# Editing a Minibinder Against a Cerasicoccus DUF5069 Domain-Containing Protein

Target sequence: MKFVPLIPSTACGPLGVKHLPRLWLKVSLHTQDKLRKDYNGIGSGFDRMTLEALDIEQEAFENYITQERPTYIELEAWVNTHYGNKLDPRKIAALNRMIETYQHSAETRAQILDEAGIADDQSLMTASMLNNIDDWSNFHKAFLE

Starting binder sequence: MIDPQEVKKFYNYLIDYVRNNDVSSQERQEIKFFAFYLLLYLMDSDEFSDEELDELEEELEEV

Backbone model:
């Protein structure tokens, strides 16, 4: 069974890093071949931005999750143990702002809204909200139809 | 070792390029992502005030 990663990019845990819970979920599912094929484990967008803002190498992050299969809270403890002295509040704030404000292209917005059956009145502009709608639509198609 | 002032110039060039040209949606995304990584570099340099960095962030958000 393959799963839709139903944690929004705007969610954060105690560390205050938005997207990190969604990234943890996607990588955790991907390493066990349980992530739906229309999602990447680590992509070139918010996933990479999150790792770059925390100064975490992609391979180290993937290897830890693959080998240890941590809970989300265990992942944050690992980040604090191995990267805590390098965490920069300014970089985390910049990441969080990017996660909250980034807008998809008009083409991507139109595609997501059309698939969801919602008119594009330009009230739903942020990537984070559009990705939520896409996730909810994908979940409904996969499990509730 | 890349001079942070030269990195800031390139950052501003990229922002101006997106602002002043008809770039494809894909090009805009790629440029904005790369500019974000340059901004992280500028933060690491410790050569810029929080106010200067806030201004650069605002410009990135606006394009």
């Amino acid at each position: 069974m393959k799963f839709v990663p139903l944690i929004p990019s705007t969610a954060c845990g105690p560390l205050g890093v938005k997207h990190l819970p969604r990234l943890w979920l996607k990588v955790s599912l991907h390493t066990q071949d349980k992530l739906r094929k229309d999602y990447n484990g680590i992509g070139s967008g918010f996933d990479r931005m999150t790792l770059e803002a925390l100064d975490i190498e992609q391979e180290a992050f993937e290897n830890y999750i693959t080998q240890e299969r941590p809970t989300y809270i265990e992942l944050e403890a690992w980040v604090n143990t191995h990267y805590g002295n390098k965490l920069d509040p300014r970089k985390i704030a910049a990441l969080n702002r990017m996660i909250e404000t980034y807008q998809h292209s008009a083409e991507t917005r139109a595609q997501i809204l059309d698939e969801a059956g919602i008119a594009d009145d330009q009230s739903l502009m942020t990537a984070s909200m559009l990705n939520n709608i896409d996730d909810w639509s994908n979940f409904h198609k996969a499990f509730l139809e | 070792m890349i001079d942070p002032q030269e990195v800031k110039k390139f950052y501003n060039y990229l922002i101006d390029y997106v602002r002043n040209n008809d770039v494809s949606s894909q090009e805009r995304q790629e440029i904005k992502f790369f500019a974000f990584y340059l901004l992280l570099y500028l933060m690491d340099s410790d050569e810029f005030s929080d106010e200067e960095l806030d201004e650069l962030e605002e410009e990135l958000e606006e394009v």

Every structure here, and every verdict on whether an edit helps, hurts or preserves binding, is computed rather than measured.

## Design 1

We edit the template, our best binder so far, beginning with Y37D+E58V. Tyr37, on its second helix, rests against target Arg48, Met49 and Glu52; Glu58, on its third, grazes Arg97. The predicted result is a loss of binding.

The binder shifts: Asp37 pairs with target Lys91 but sits near the like-charged Glu52, and Val58 has no steady partner. Losing the ring may be costly.

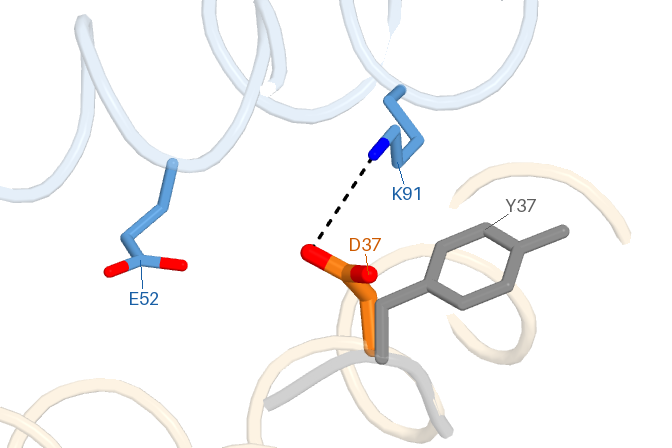
Y37D beside target Glu52 and Lys91, with the old binder overlaid on the new pose: old side chain gray, new orange, target blue. Throughout, dashed lines are the polar contacts of just the one model drawn; only those that persist from model to model count as bonds in the text.

## Design 2

Next comes S25N+D46S+L53D. Binder Ser25 hydrogen-bonds to target Glu107, Leu53 brushes Arg90, and loop residue Asp46 has no regular contact. Our model estimates sharply diminished binding.

Asn25 loses that bond and only skims target Ser105, while the other edited positions change little at the interface. Contacts hardly explain so large a drop.

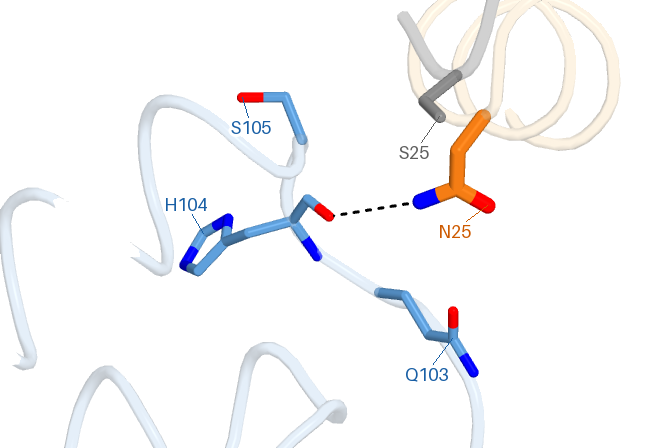
S25N near target Gln103, His104 and Ser105, with the old binder overlaid on the new pose.

## Design 3

Now take Y37L alone, replacing the ring that lies across target Arg48, Met49 and Glu52. The computed verdict is impairment.

Leu37 reaches only target Glu52. Being hydrophobic is apparently insufficient here; a broad ring covers more of these long side chains.

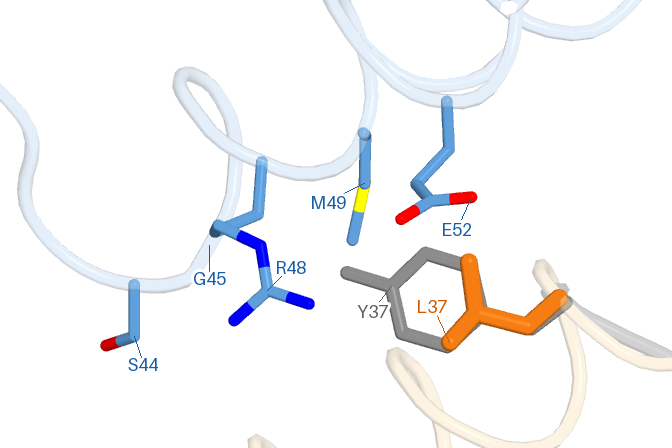
Y37L with target Ser44, Gly45, Arg48, Met49 and Glu52.

## Design 4

Consider D46G+E57D+E61D. Binder Asp46 is unengaged, while Glu57 and Glu61 form salt bridges with target Arg97 and touch Ala94 and Thr101, respectively. Following these edits, the binder is expected to bind more weakly.

Asp57 keeps its bridge; Asp61 trades its own for a hydrogen bond to target Thr101. Shorter acids may fit less well, though glycine could also loosen the binder's loop.

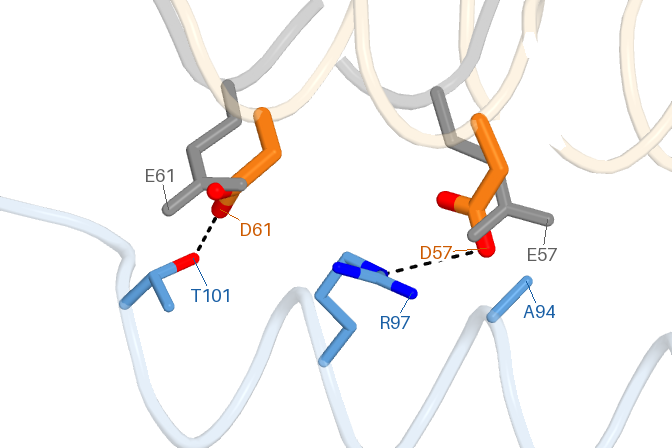
E57D and E61D with target Ala94, Arg97 and Thr101.

## Design 5

With E58D, we shorten an acid that only grazes target Arg97. This binder is predicted to outperform the template, and takes its place.

Asp58 forms a salt bridge with target Arg97, and binder Glu57 gains one with Arg90. The shorter chain seems to position its charge better along this basic helix.

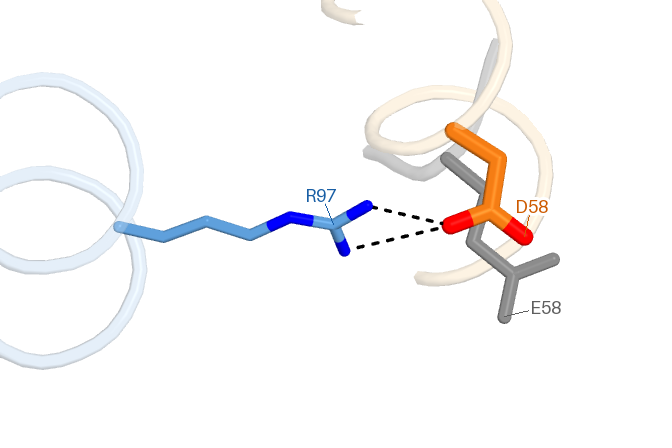
E58D beside target Arg97.

## Design 6

We turn to F36L+D54S+E57K. Binder Phe36 nestles among target Met49, Ala94, Leu95 and Met98, while Asp54 and Glu57 pair with Arg90. Were the binder to take these edits, we would predict a large loss of binding.

No reliable placement emerges. A smaller hydrophobic anchor, a lost acid and a positive charge facing arginine could each contribute.

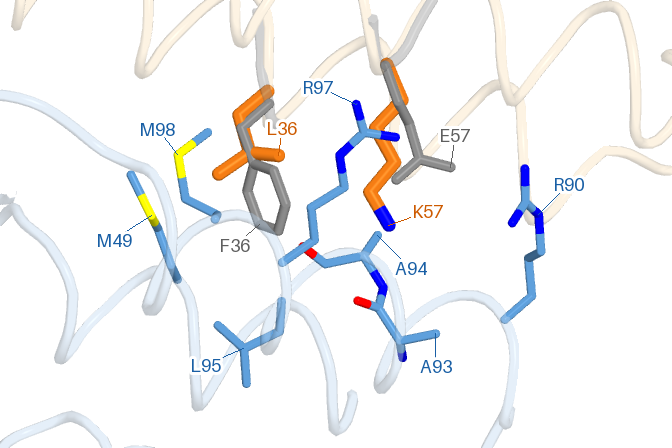
F36L and E57K overlaid on the earlier pose, near target Met49, Arg90, Ala94, Leu95, Arg97 and Met98.

## Design 7

Now comes F36I+M43W+E61Q. Binder Phe36 occupies that hydrophobic patch, Met43 lies against target Arg90, Lys91 and Ala94, and Glu61 pairs with Arg97. Our model estimates greatly diminished binding.

Again the docking is uncertain. Isoleucine may underfill the patch, tryptophan may crowd its neighbors, and glutamine lacks the charge for a salt bridge.

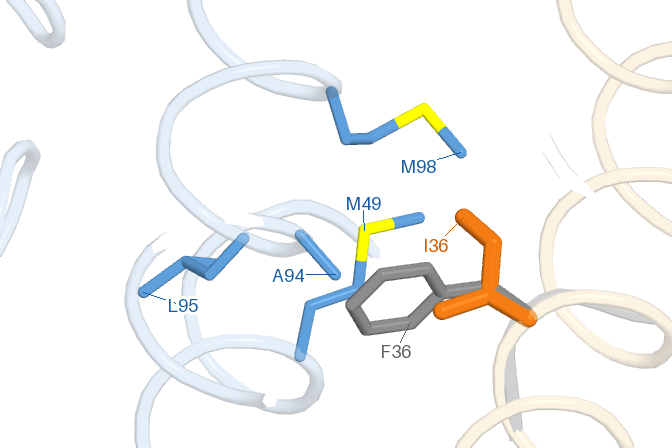
F36I overlaid on the earlier pose, among target Met49, Ala94, Leu95 and Met98.

## Design 8

S25F replaces a serine that hydrogen-bonds to target Ser105 and Glu107. If we introduce it, the predicted verdict is impairment.

Phe25 leans on target His104 and Ser105 but cannot make those side-chain bonds. Despite new hydrogen bonds elsewhere, this polar edge seems to prefer a small hydroxyl.

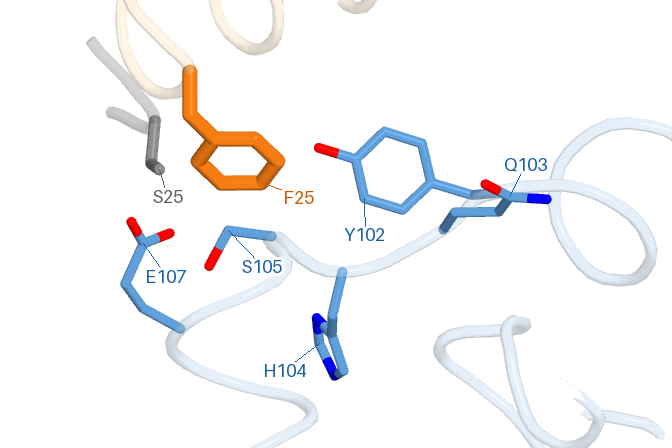
S25F with target Tyr102, Gln103, His104, Ser105 and Glu107.

## Design 9

Take Q29L+F33M. Binder Gln29 skims target Tyr102, and Phe33 touches Gly45, Met49 and Tyr102. Following these edits, the modelled binder binds more strongly, and becomes our template.

Leu29 settles against target Gly45 and Tyr102, while Met33 extends along Ser44, Gly45, Arg48 and Met49. Better nonpolar packing plausibly outweighs the loss of salt bridges to Arg90, though we cannot separate the edits here.

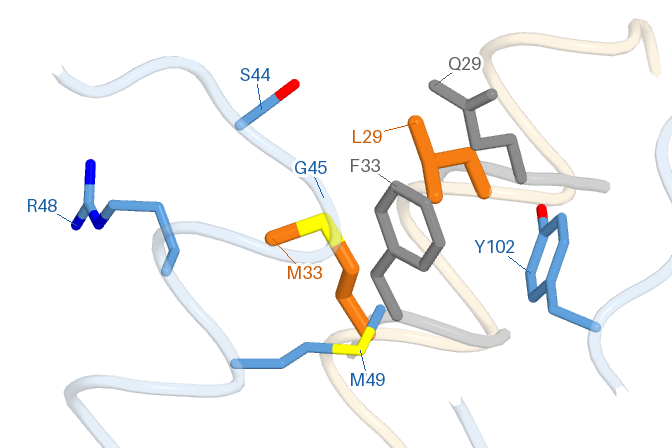
F33M and Q29L with target Ser44, Gly45, Arg48, Met49 and Tyr102.

## Design 10

Next is F36V+M43E+L60K. Binder Phe36 and Leu60 both touch target Met98, while Met43 lies along Arg90 and Lys91. This binder is predicted to underperform the template by a wide margin.

The pose changes: Val36 meets target Ala94 and Arg97, Glu43 pairs with Arg97, and Lys60 disengages. A new salt bridge probably cannot replace so much hydrophobic contact.

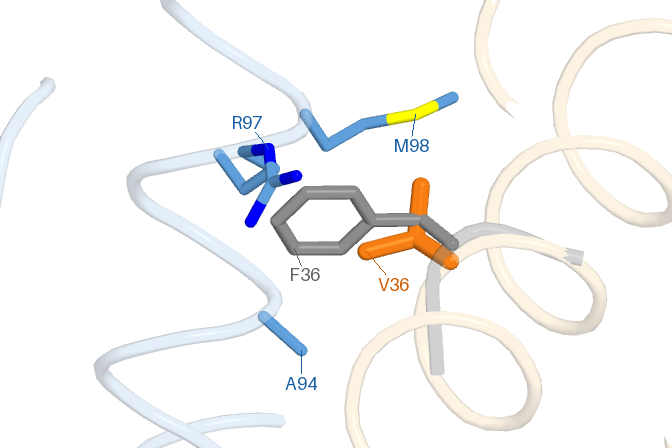
F36V near target Ala94, Arg97 and Met98, with the old binder overlaid on the new pose.

## Design 11

Consider L29Q+E61D. Binder Leu29 touches target Gly45 and Tyr102; Glu61 pairs with Arg97 and rests on Thr101. The predicted result is a large loss of binding.

Gln29 retains only target Tyr102. Asp61 keeps the salt bridge and hydrogen-bonds to Thr101, while binder Ser25 loses its bond to target Ser105. These modest changes leave the size of the drop unexplained.

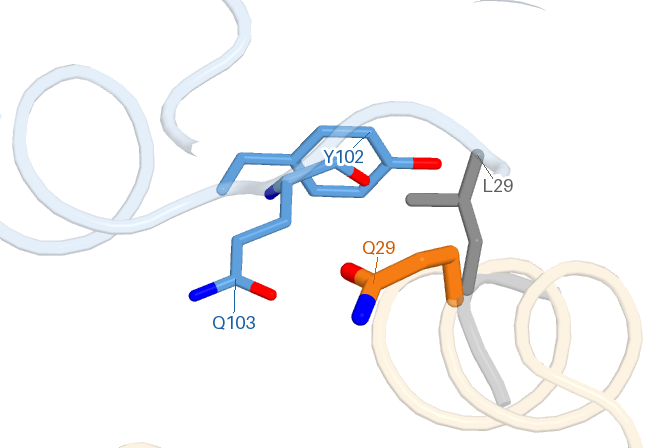
L29Q near target Tyr102 and Gln103, with the old binder overlaid on the new pose.

## Design 12

Now we try Y17K+Y37F. Tyr17, on the binder's first helix, has no lasting target contact; Tyr37 touches target Met49 and Glu52. Our model estimates diminished binding.

Phe37 keeps those partners and adds target Arg48, so its contacts don't explain the decline. Lys17 stays off the interface, but might disturb the binder's own fold.

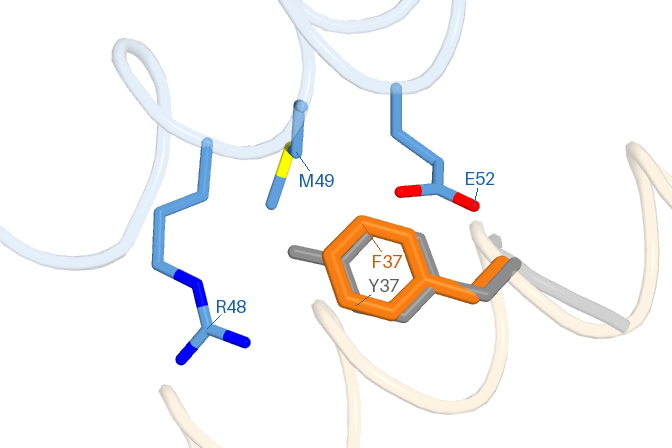
Y37F with target Arg48, Met49 and Glu52.

## Design 13

Y37D+L40Y alters adjacent helical turns. Binder Tyr37 covers target Met49 and Glu52, and Leu40 fits against Glu52, Ala53 and Lys91. The computed verdict is severe impairment.

The model cannot place this binder with confidence. Asp37 presumably faces repulsion from target Glu52, and tyrosine may be too bulky for leucine's slot.

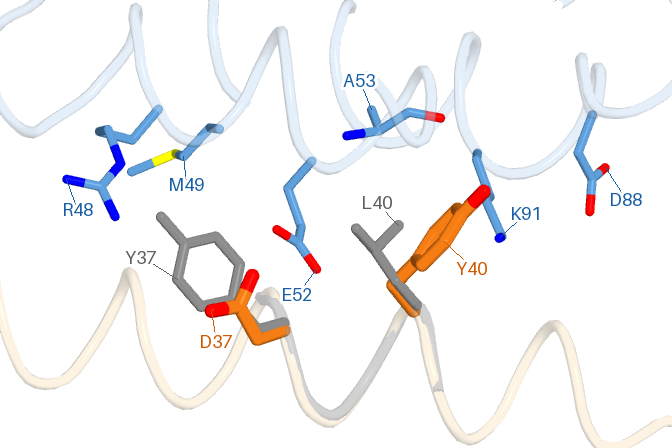
Y37D and L40Y overlaid on the earlier pose, near target Arg48, Met49, Glu52, Ala53, Asp88 and Lys91.

## Design 14

We move to R28M+K32Y+M43E. Binder Arg28 hydrogen-bonds to the backbone of target Gln103, Lys32 lies against Tyr102, and Met43 against Arg90 and Lys91. Following these edits, predicted binding is much weaker.

No dependable pose results. Methionine cannot donate arginine's hydrogen bond, and Glu43 might be repelled by target Asp88, but the blame remains shared.

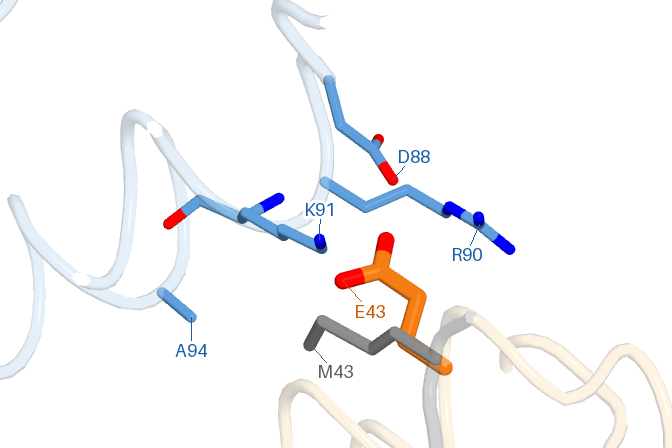
M43E overlaid on the earlier pose, near target Asp88, Arg90, Lys91 and Ala94.

## Design 15

Here is M33V+L40A+D44T. Binder Met33 stretches from target Ser44 to Met49, Leu40 touches Glu52, Ala53 and Lys91, and Asp44 pairs with Lys91 near the like-charged Asp88. This binder is predicted to fall far short of the template.

Its placement is unresolved. Shrinking the hydrophobic side chains likely leaves gaps, and threonine forfeits the salt bridge.

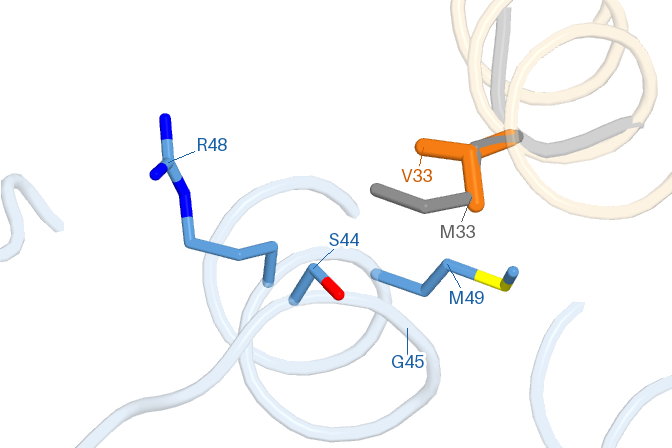
M33V overlaid on the earlier pose, near target Ser44, Gly45, Arg48 and Met49.

## Design 16

Take L29Q+Y37F+M43I. Binder Leu29 touches target Gly45 and Tyr102, Tyr37 covers Met49 and Glu52, and Met43 lies along Arg90 and Lys91, with a backbone hydrogen bond to Arg90. The predicted result is improved binding, so we keep these edits.

Gln29 only brushes target Tyr102, Phe37 adds Arg48, and Ile43 keeps the packing without the hydrogen bond. Binder Asp50 and Leu53 now engage target Arg90, perhaps reflecting a snugger fit. L29Q and Y37F each appeared in a losing combination, so M43I is a tempting explanation, but it is never tested alone.

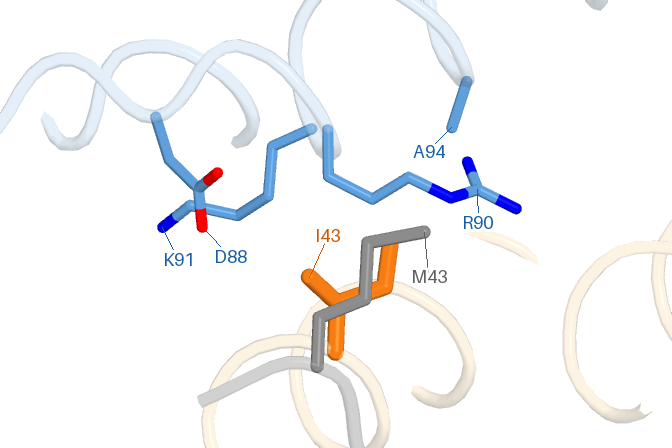
M43I with target Asp88, Arg90, Lys91 and Ala94.

## What the Target Wants

Design 16 is our best overall, with a confidently modelled interface and far better predicted binding than the start. It carries F33M+Y37F+M43I+E58D, with position 29 back to glutamine.

Final sequence: MIDPQEVKKFYNYLIDYVRNNDVSSQERQEIKMFAFFLLLYLIDSDEFSDEELDELEDELEEV

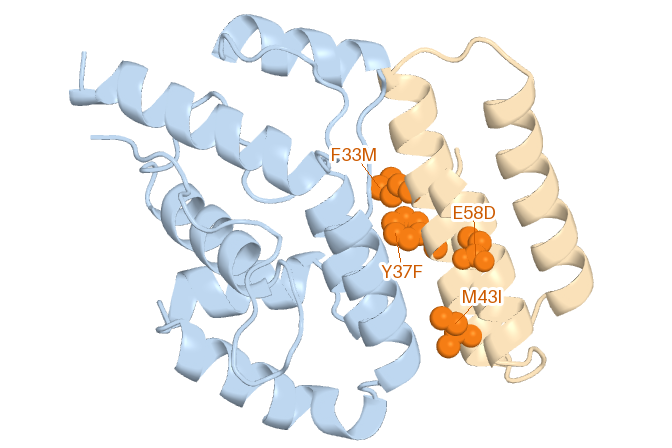
The final complex, target pale blue and binder pale orange, with side chains that differ from the start as orange spheres.

The predictions favor a hydrophobic stripe along the binder's second helix: Phe36 against target Met49, Ala94, Leu95 and Met98, flexible Met33 and an aromatic ring at 37 over Arg48 and Met49, and medium-sized Leu40 and Ile43 beside Lys91. Binder Leu60 adds cover for target Met98.

Around that stripe, they favor acids facing the target's basic helix: binder Asp44 for Lys91; Asp50, Asp54 and Glu57 for Arg90; Asp58 and Glu61 for Arg97. At the polar edge, binder Ser25 and Arg28 supply hydrogen bonds.

They disfavor shrinking Phe36, removing the ring at 37, putting glutamate at 43, shortening Glu61 and enlarging Ser25. Only E58D, Y37L and S25F are tested singly, so the other preferences remain inferences from combined edits and modelled contacts.